# Binding the helix-and-loop patch of a cro/C1-type domain

A lone tryptophan sat among lysines and aliphatic side chains on one helix of the target, an HTH cro/C1-type domain-containing protein. The starting nanobody covered that helix and the loop after it.

Target: MALSYDPLWKKLIDKKMNKLELAKAAGFSTATLAKLSKNEYVALAVLEKICIALDCNIEDVVEIKKN

Starting nanobody: QVQLVESGGGLVQAGGSLRLSCAASGYTSSIDATGWYRQAPGKERELVAGIFSDGDTTYYADSVKGRFTISRDNAKNTVYLQMNSLKPEDTAVYYCAAITSGEYRKAYWGQGTQVTVSS

A model of the two together, with the target as the first chain:
Amino acid sequence: MALSYDPLWKKLIDKKMNKLELAKAAGFSTATLAKLSKNEYVALAVLEKICIALDCNIEDVVEIKKN
Amino acid sequence: QVQLVESGGGLVQAGGSLRLSCAASGYTSSIDATGWYRQAPGKERELVAGIFSDGDTTYYADSVKGRFTISRDNAKNTVYLQMNSLKPEDTAVYYCAAITSGEYRKAYWGQGTQVTVSS
Repeated sequence: MALSYDPLWKKLIDKKMNKLELAKAAGFSTATLAKLSKNEYVALAVLEKICIALDCNIEDVVEIKKN
Repeated sequence: QVQLVESGGGLVQAGGSLRLSCAASGYTSSIDATGWYRQAPGKERELVAGIFSDGDTTYYADSVKGRFTISRDNAKNTVYLQMNSLKPEDTAVYYCAAITSGEYRKAYWGQGTQVTVSS
């Protein structure tokens, strides 16, 4: 799959933040958190909420991996 | 309430391999993620690999992708960093850090283990 949330996981570890703290801070469900962990598609609104909560840009959350 | 002890560092020639271990004790069930950081002299500490407890979500820095593998043995409460195809640029003190669950972030750090890669 080309979609990757690797930037998000790096950001969480660097900020010393766990996944449940992120979901609470950004205001999304644990079902959505599971999709992120599996590199599945989520609504852009979820990515927007993550960027606001982490004070970052979209490239800090998601990337498209090329082969 | 969580203690981390790194081991497995040492001197190795370029192209060689080492496996680092990060053994956790205390309230280890609270650990949500473990990261391996490295710091070379005169450089900032950087995250090279991370692993989350929930389903083996992993992260690798671009400089180590394909060469390093992070893994977890829950029975031993130990996170490993398998480092293959080592380069002199990998020379650094390697630290593990554990991020625990709770209302606020809490991170615990090990004391570090030296990895030296000679050319």

All structures and binding effects here were computed, and it would take experiments to confirm them. Numbering runs sequentially along each chain, without an antibody scheme.

Initially, the binder's CDR2 lay against that tryptophan, target W9, while CDR1 touched target N18 and CDR3 gathered around target K16. In each round, a script changed the parent sequence, meaning the best design up to that point.

## CDR1 and CDR3 at the target's K16–N18 loop

Round 1 combined D32→N + I99→T. Binder D32 had rested against target N18, and binder I99 against target I13 and K16. The pair was flagged as probably tighter than the start in the prediction, and became the parent sequence.

N32 still touched target N18, while T99 reached only target K16. Binder T57 and S101 gained hydrogen bonds to target S37 and N18, respectively. Binder Y37 lost its bond to target D14, and binder L47 and A107 lost some packing. This round alone could not show which change helped.

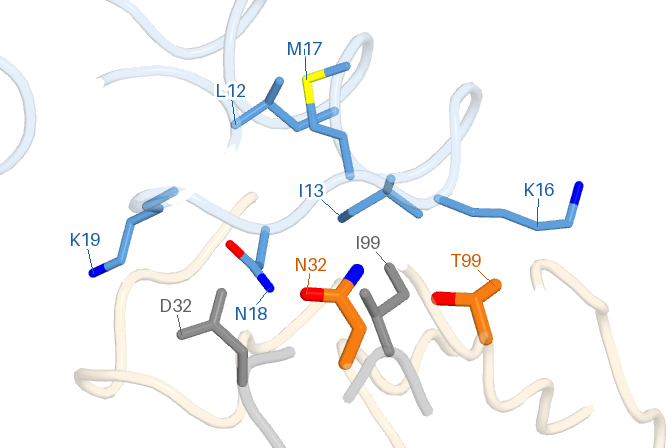
D32→N + I99→T near target I13, K16 and N18, with old side chains gray, new ones orange and target residues blue. Each close-up shows one of several predicted models, with close polar atoms joined by dashes; only those that persist from model to model count as bonds in the text.

Round 2 tried R105→Y in CDR3. In the parent sequence, the arginine lay along target K16, hydrogen-bonded to its backbone and formed a salt bridge with target E21. The computed verdict was strongly destabilizing for binding, so R105 stayed. No reliable bound arrangement emerged, although losing the positive charge beside target E21 was a plausible cause.

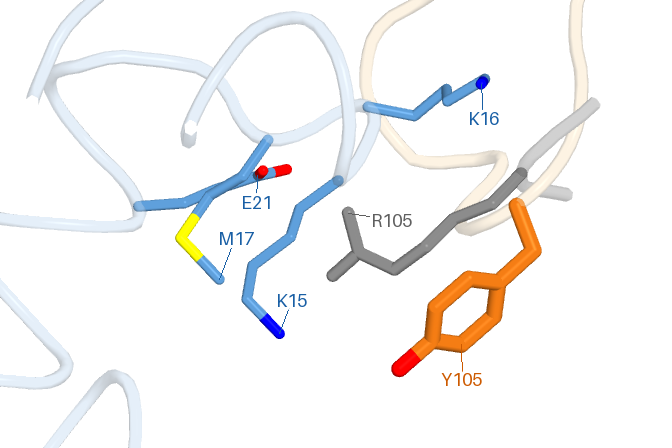
R105→Y beside target K15, K16, M17 and E21.

Round 3 made the reversal N32→D in CDR1, where asparagine had touched target N18. With it, the binder was predicted to grip the target worse, and N32 was kept.

The aspartate hydrogen-bonded to target N18, and binder L47 and A107 recovered their packing, but binder S101 lost its own bond to N18. This isolated a benefit from N32 and suggested that a neutral amide suited the loop better than a carboxylate, which costs more to strip of water.

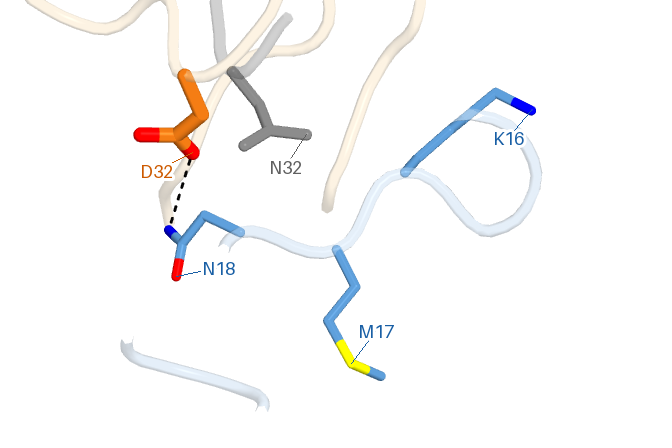
N32→D beside target K16, M17 and N18.

Round 4 introduced K106→Y, replacing a CDR3 lysine that only grazed target K16. The prediction marked it as probably tighter, and Y106 joined the parent sequence. The tyrosine made equally little contact, so the contacts did not explain the gain. Removing a positive charge near a lysine-rich surface may have helped.

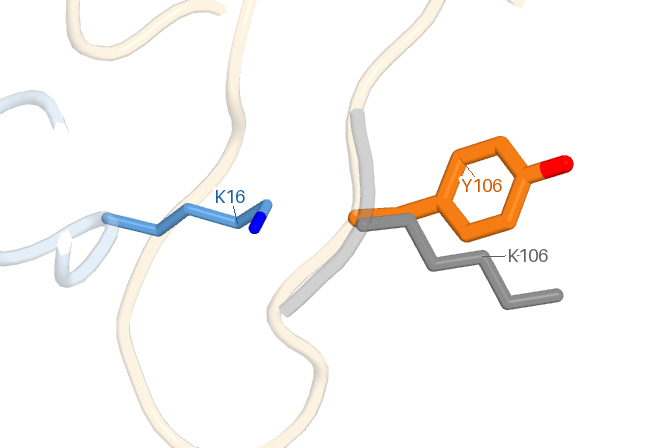
K106→Y near target K16.

Round 5 paired R105→K + Y106→W. Binder R105 had engaged target K16 and E21, while Y106 had just brushed target K16. The pair was judged destabilizing for modelled binding and was dropped.

Lysine reproduced the arginine's packing, hydrogen bond and salt bridge, and tryptophan remained peripheral. The contacts offered no explanation, and neither change could be blamed individually.

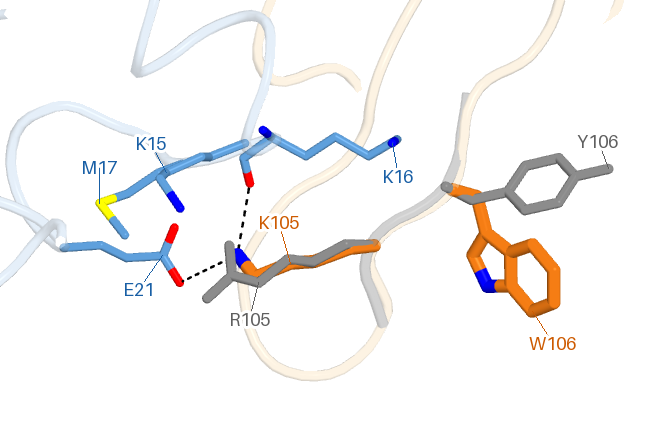
R105→K + Y106→W near target K16, M17 and E21.

Round 6 tested A107→W, at a CDR3 alanine that by then scarcely reached target K16. This binder was expected to grip far worse, so alanine remained. The tryptophan packed against target I13 and K16, but binder S101 lost contact with target M17. Accommodating the large ring may have pushed CDR3 out of its preferred position.

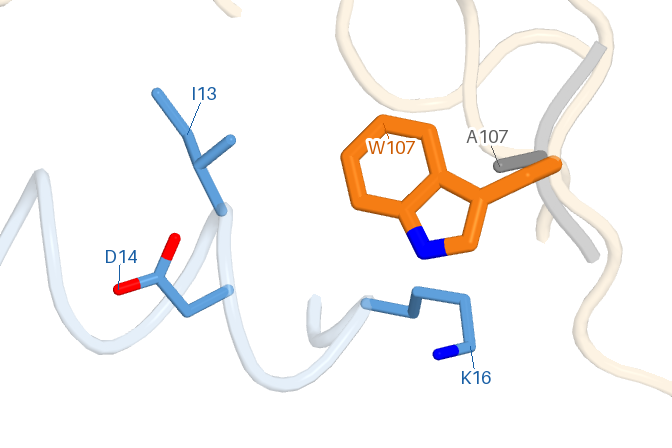
A107→W beside target I13, D14 and K16.

Round 7 made T99→Y, where threonine had leaned on target K16. It was flagged as probably much looser in the model and was discarded. Tyrosine touched both target I13 and K16, so lost contact was not the explanation. An aromatic ring may have been too bulky for the base of CDR3.

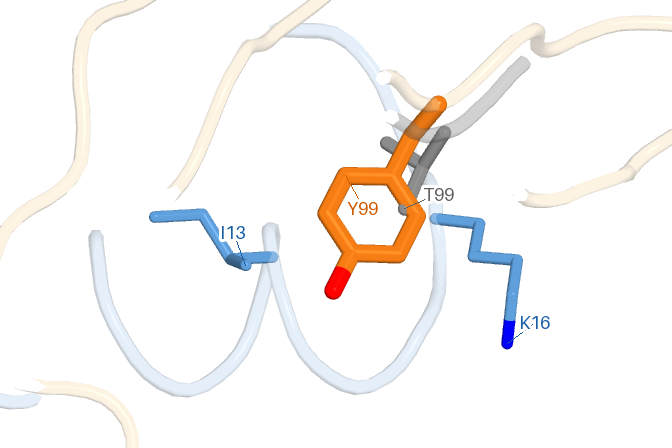
T99→Y beside target I13 and K16.

Round 8 tried T99→I, starting from the same threonine against target K16. The computed verdict was stabilizing for binding, and the original isoleucine returned to the parent sequence.

I99 packed against target K16, while binder S101 moved its hydrogen bond from target N18 to the K16 backbone. A branched hydrocarbon probably matched the lysine's nonpolar stem better than a polar threonine or a bulky tyrosine. Together with round 3, this pointed to D32→N as the useful half of round 1.

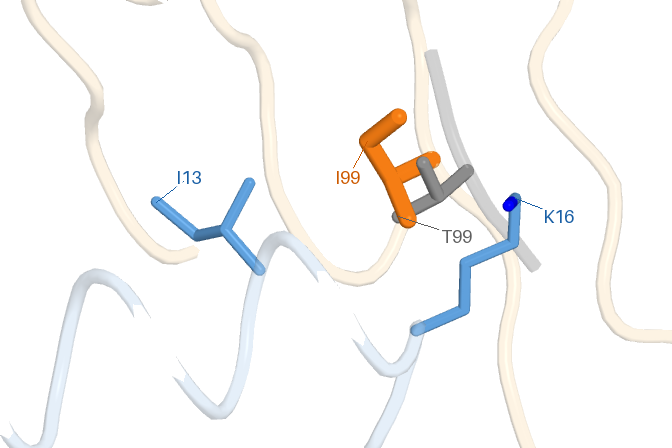
T99→I beside target I13 and K16.

Round 9 revisited R105→Y, now with I99 and Y106 present. The arginine still held target K16 and paired with target E21. With tyrosine, the predicted grip was far worse, and R105 was retained.

This time the ring packed against both target residues and hydrogen-bonded to E21, but the salt bridge and the bond to the K16 backbone were gone. Binder S101 also let go of target K16 and M17, and binder G102 lost its backbone bond to target E21. The arginine seemed to support a wider CDR3 network.

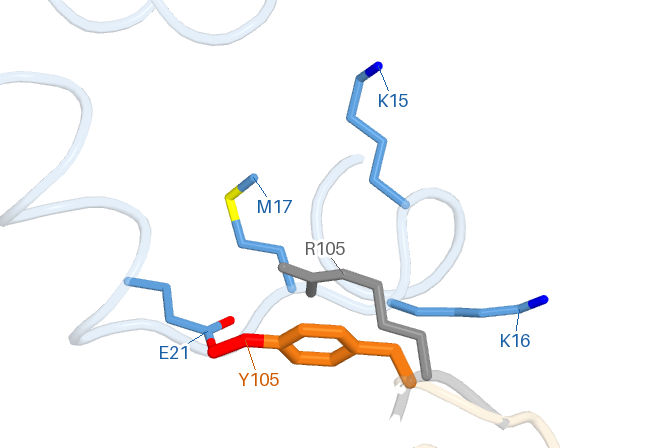
R105→Y near target K16, M17 and E21.

## CDR2 against the W9 helix

Round 10 introduced F52→W. The phenylalanine had nestled among target W9, L12, I13 and K19. The calculation flagged the variant as probably much looser, so F52 stayed. Tryptophan touched the same residues, leaving the loss unexplained by contacts alone. Its larger ring may have fitted this hydrophobic patch poorly.

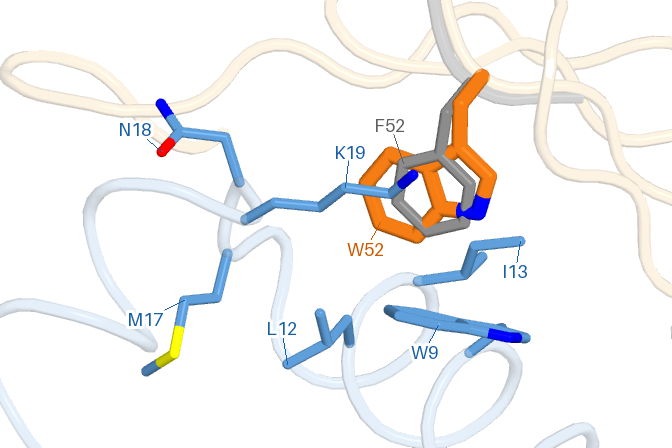
F52→W among target W9, L12, I13 and K19.

Round 11 tested Y59→H, where tyrosine had rested against target D6 and K10. The change was computed to stabilize binding and was carried forward.

Histidine kept both contacts and added a hydrogen bond to target D6. The backbone of binder Y60 also bonded to D6, and binder N32 bonded to the backbone of target M17. Two framework salt bridges disappeared, as did a close approach between binder K65 and target K65. The smaller polar ring probably let the binder settle into better hydrogen-bonding geometry.

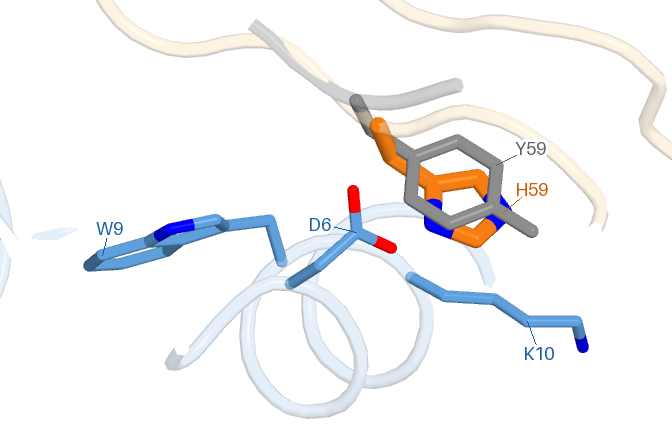
Y59→H beside target D6, W9 and K10.

Round 12 made F52→I, replacing a ring that now touched target W9, L12 and I13. This binder was predicted to hold the target far less well and was set aside. It could not be placed on the target with confidence. Taken with the tryptophan result, this suggested that the patch needed phenylalanine's size and flat shape as well as its hydrophobicity.

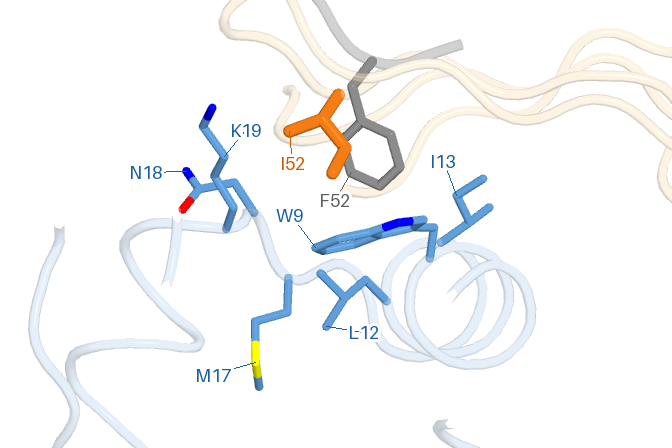
F52→I near target W9, L12 and I13.

## CDR3 between target K16 and E21

Round 13 tried R105→W, at the arginine linking the target's K16 backbone and E21 side chain. The modelled verdict was strongly destabilizing for binding, leaving the parent sequence unchanged. There was no dependable complex to inspect. Like tyrosine, tryptophan presumably could not stand in for a flexible, positively charged hydrogen-bond donor.

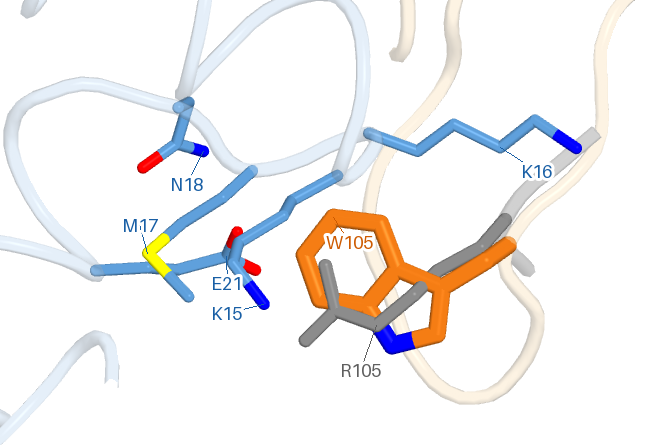
R105→W near target K16, N18 and E21.

Round 14 introduced S101→G. The serine had hydrogen-bonded to the backbone of target K16 and lain against target M17 and N18. With glycine, the expected grip was worse, so serine was kept. G101 only skimmed target K16, N18 and E21. The lost bond and packing probably accounted for the decline, perhaps along with extra loop flexibility.

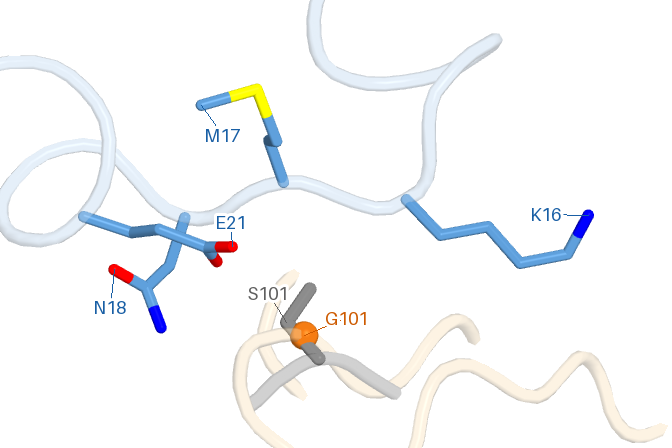
S101→G beside target K16, M17, N18 and E21.

## The flanks of the interface

Round 15 tested T57→E in CDR2. Threonine had touched target W9 and K19 and hydrogen-bonded to the latter. Predicted binding was probably indistinguishable from that of the parent sequence, which kept T57.

Glutamate preserved the packing, formed a salt bridge with target K19 and hydrogen-bonded to target S37. The cost of desolvating and ordering a longer, charged side chain may have cancelled those gains.

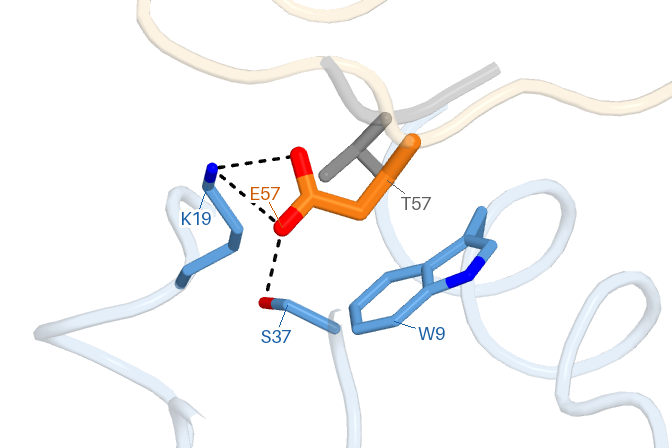
T57→E beside target W9, K19 and S37.

Round 16 made A107→G, at the CDR3 alanine that hardly met target K16. The computed verdict was strongly destabilizing for binding, and A107 stayed. No trustworthy bound structure was found. Since tryptophan had also fared badly, alanine may have restrained the backbone while taking up little room.

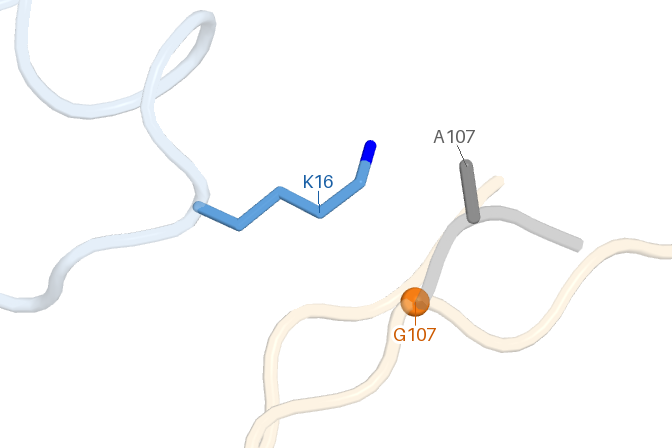
A107→G near target K16.

## The whole interface

The best design came from round 11 and differed from the start by D32→N + Y59→H + K106→Y. It was predicted to bind far better than the starting nanobody, with a confidently modelled interface.

Final nanobody: QVQLVESGGGLVQAGGSLRLSCAASGYTSSINATGWYRQAPGKERELVAGIFSDGDTTHYADSVKGRFTISRDNAKNTVYLQMNSLKPEDTAVYYCAAITSGEYRYAYWGQGTQVTVSS

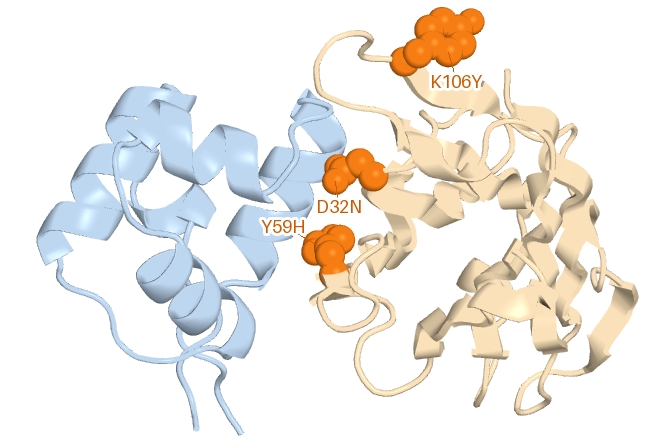
The final complex, with the target pale blue, the binder pale orange and side chains that differ from the start as orange spheres.

On the target's helix, the predictions favored a phenylalanine at binder position 52 against target W9, L12 and I13, and a histidine at 59 bonding to target D6. Binder position 57 accepted either threonine or glutamate beside target K19.

Along the target's loop, they favored a neutral amide at binder position 32, a branched hydrophobic side chain at 99 against target K16, and a small hydroxyl at 101 bonding to that lysine's backbone. Arginine at binder position 105 was preferred for bridging target K16 and E21. Binder Y106 and A107 mattered despite making little contact.

The changes to avoid, by these predictions, were aromatic rings at binder positions 99, 105 and 107, glycine at 101 or 107, aspartate at 32, and tryptophan or isoleucine at 52.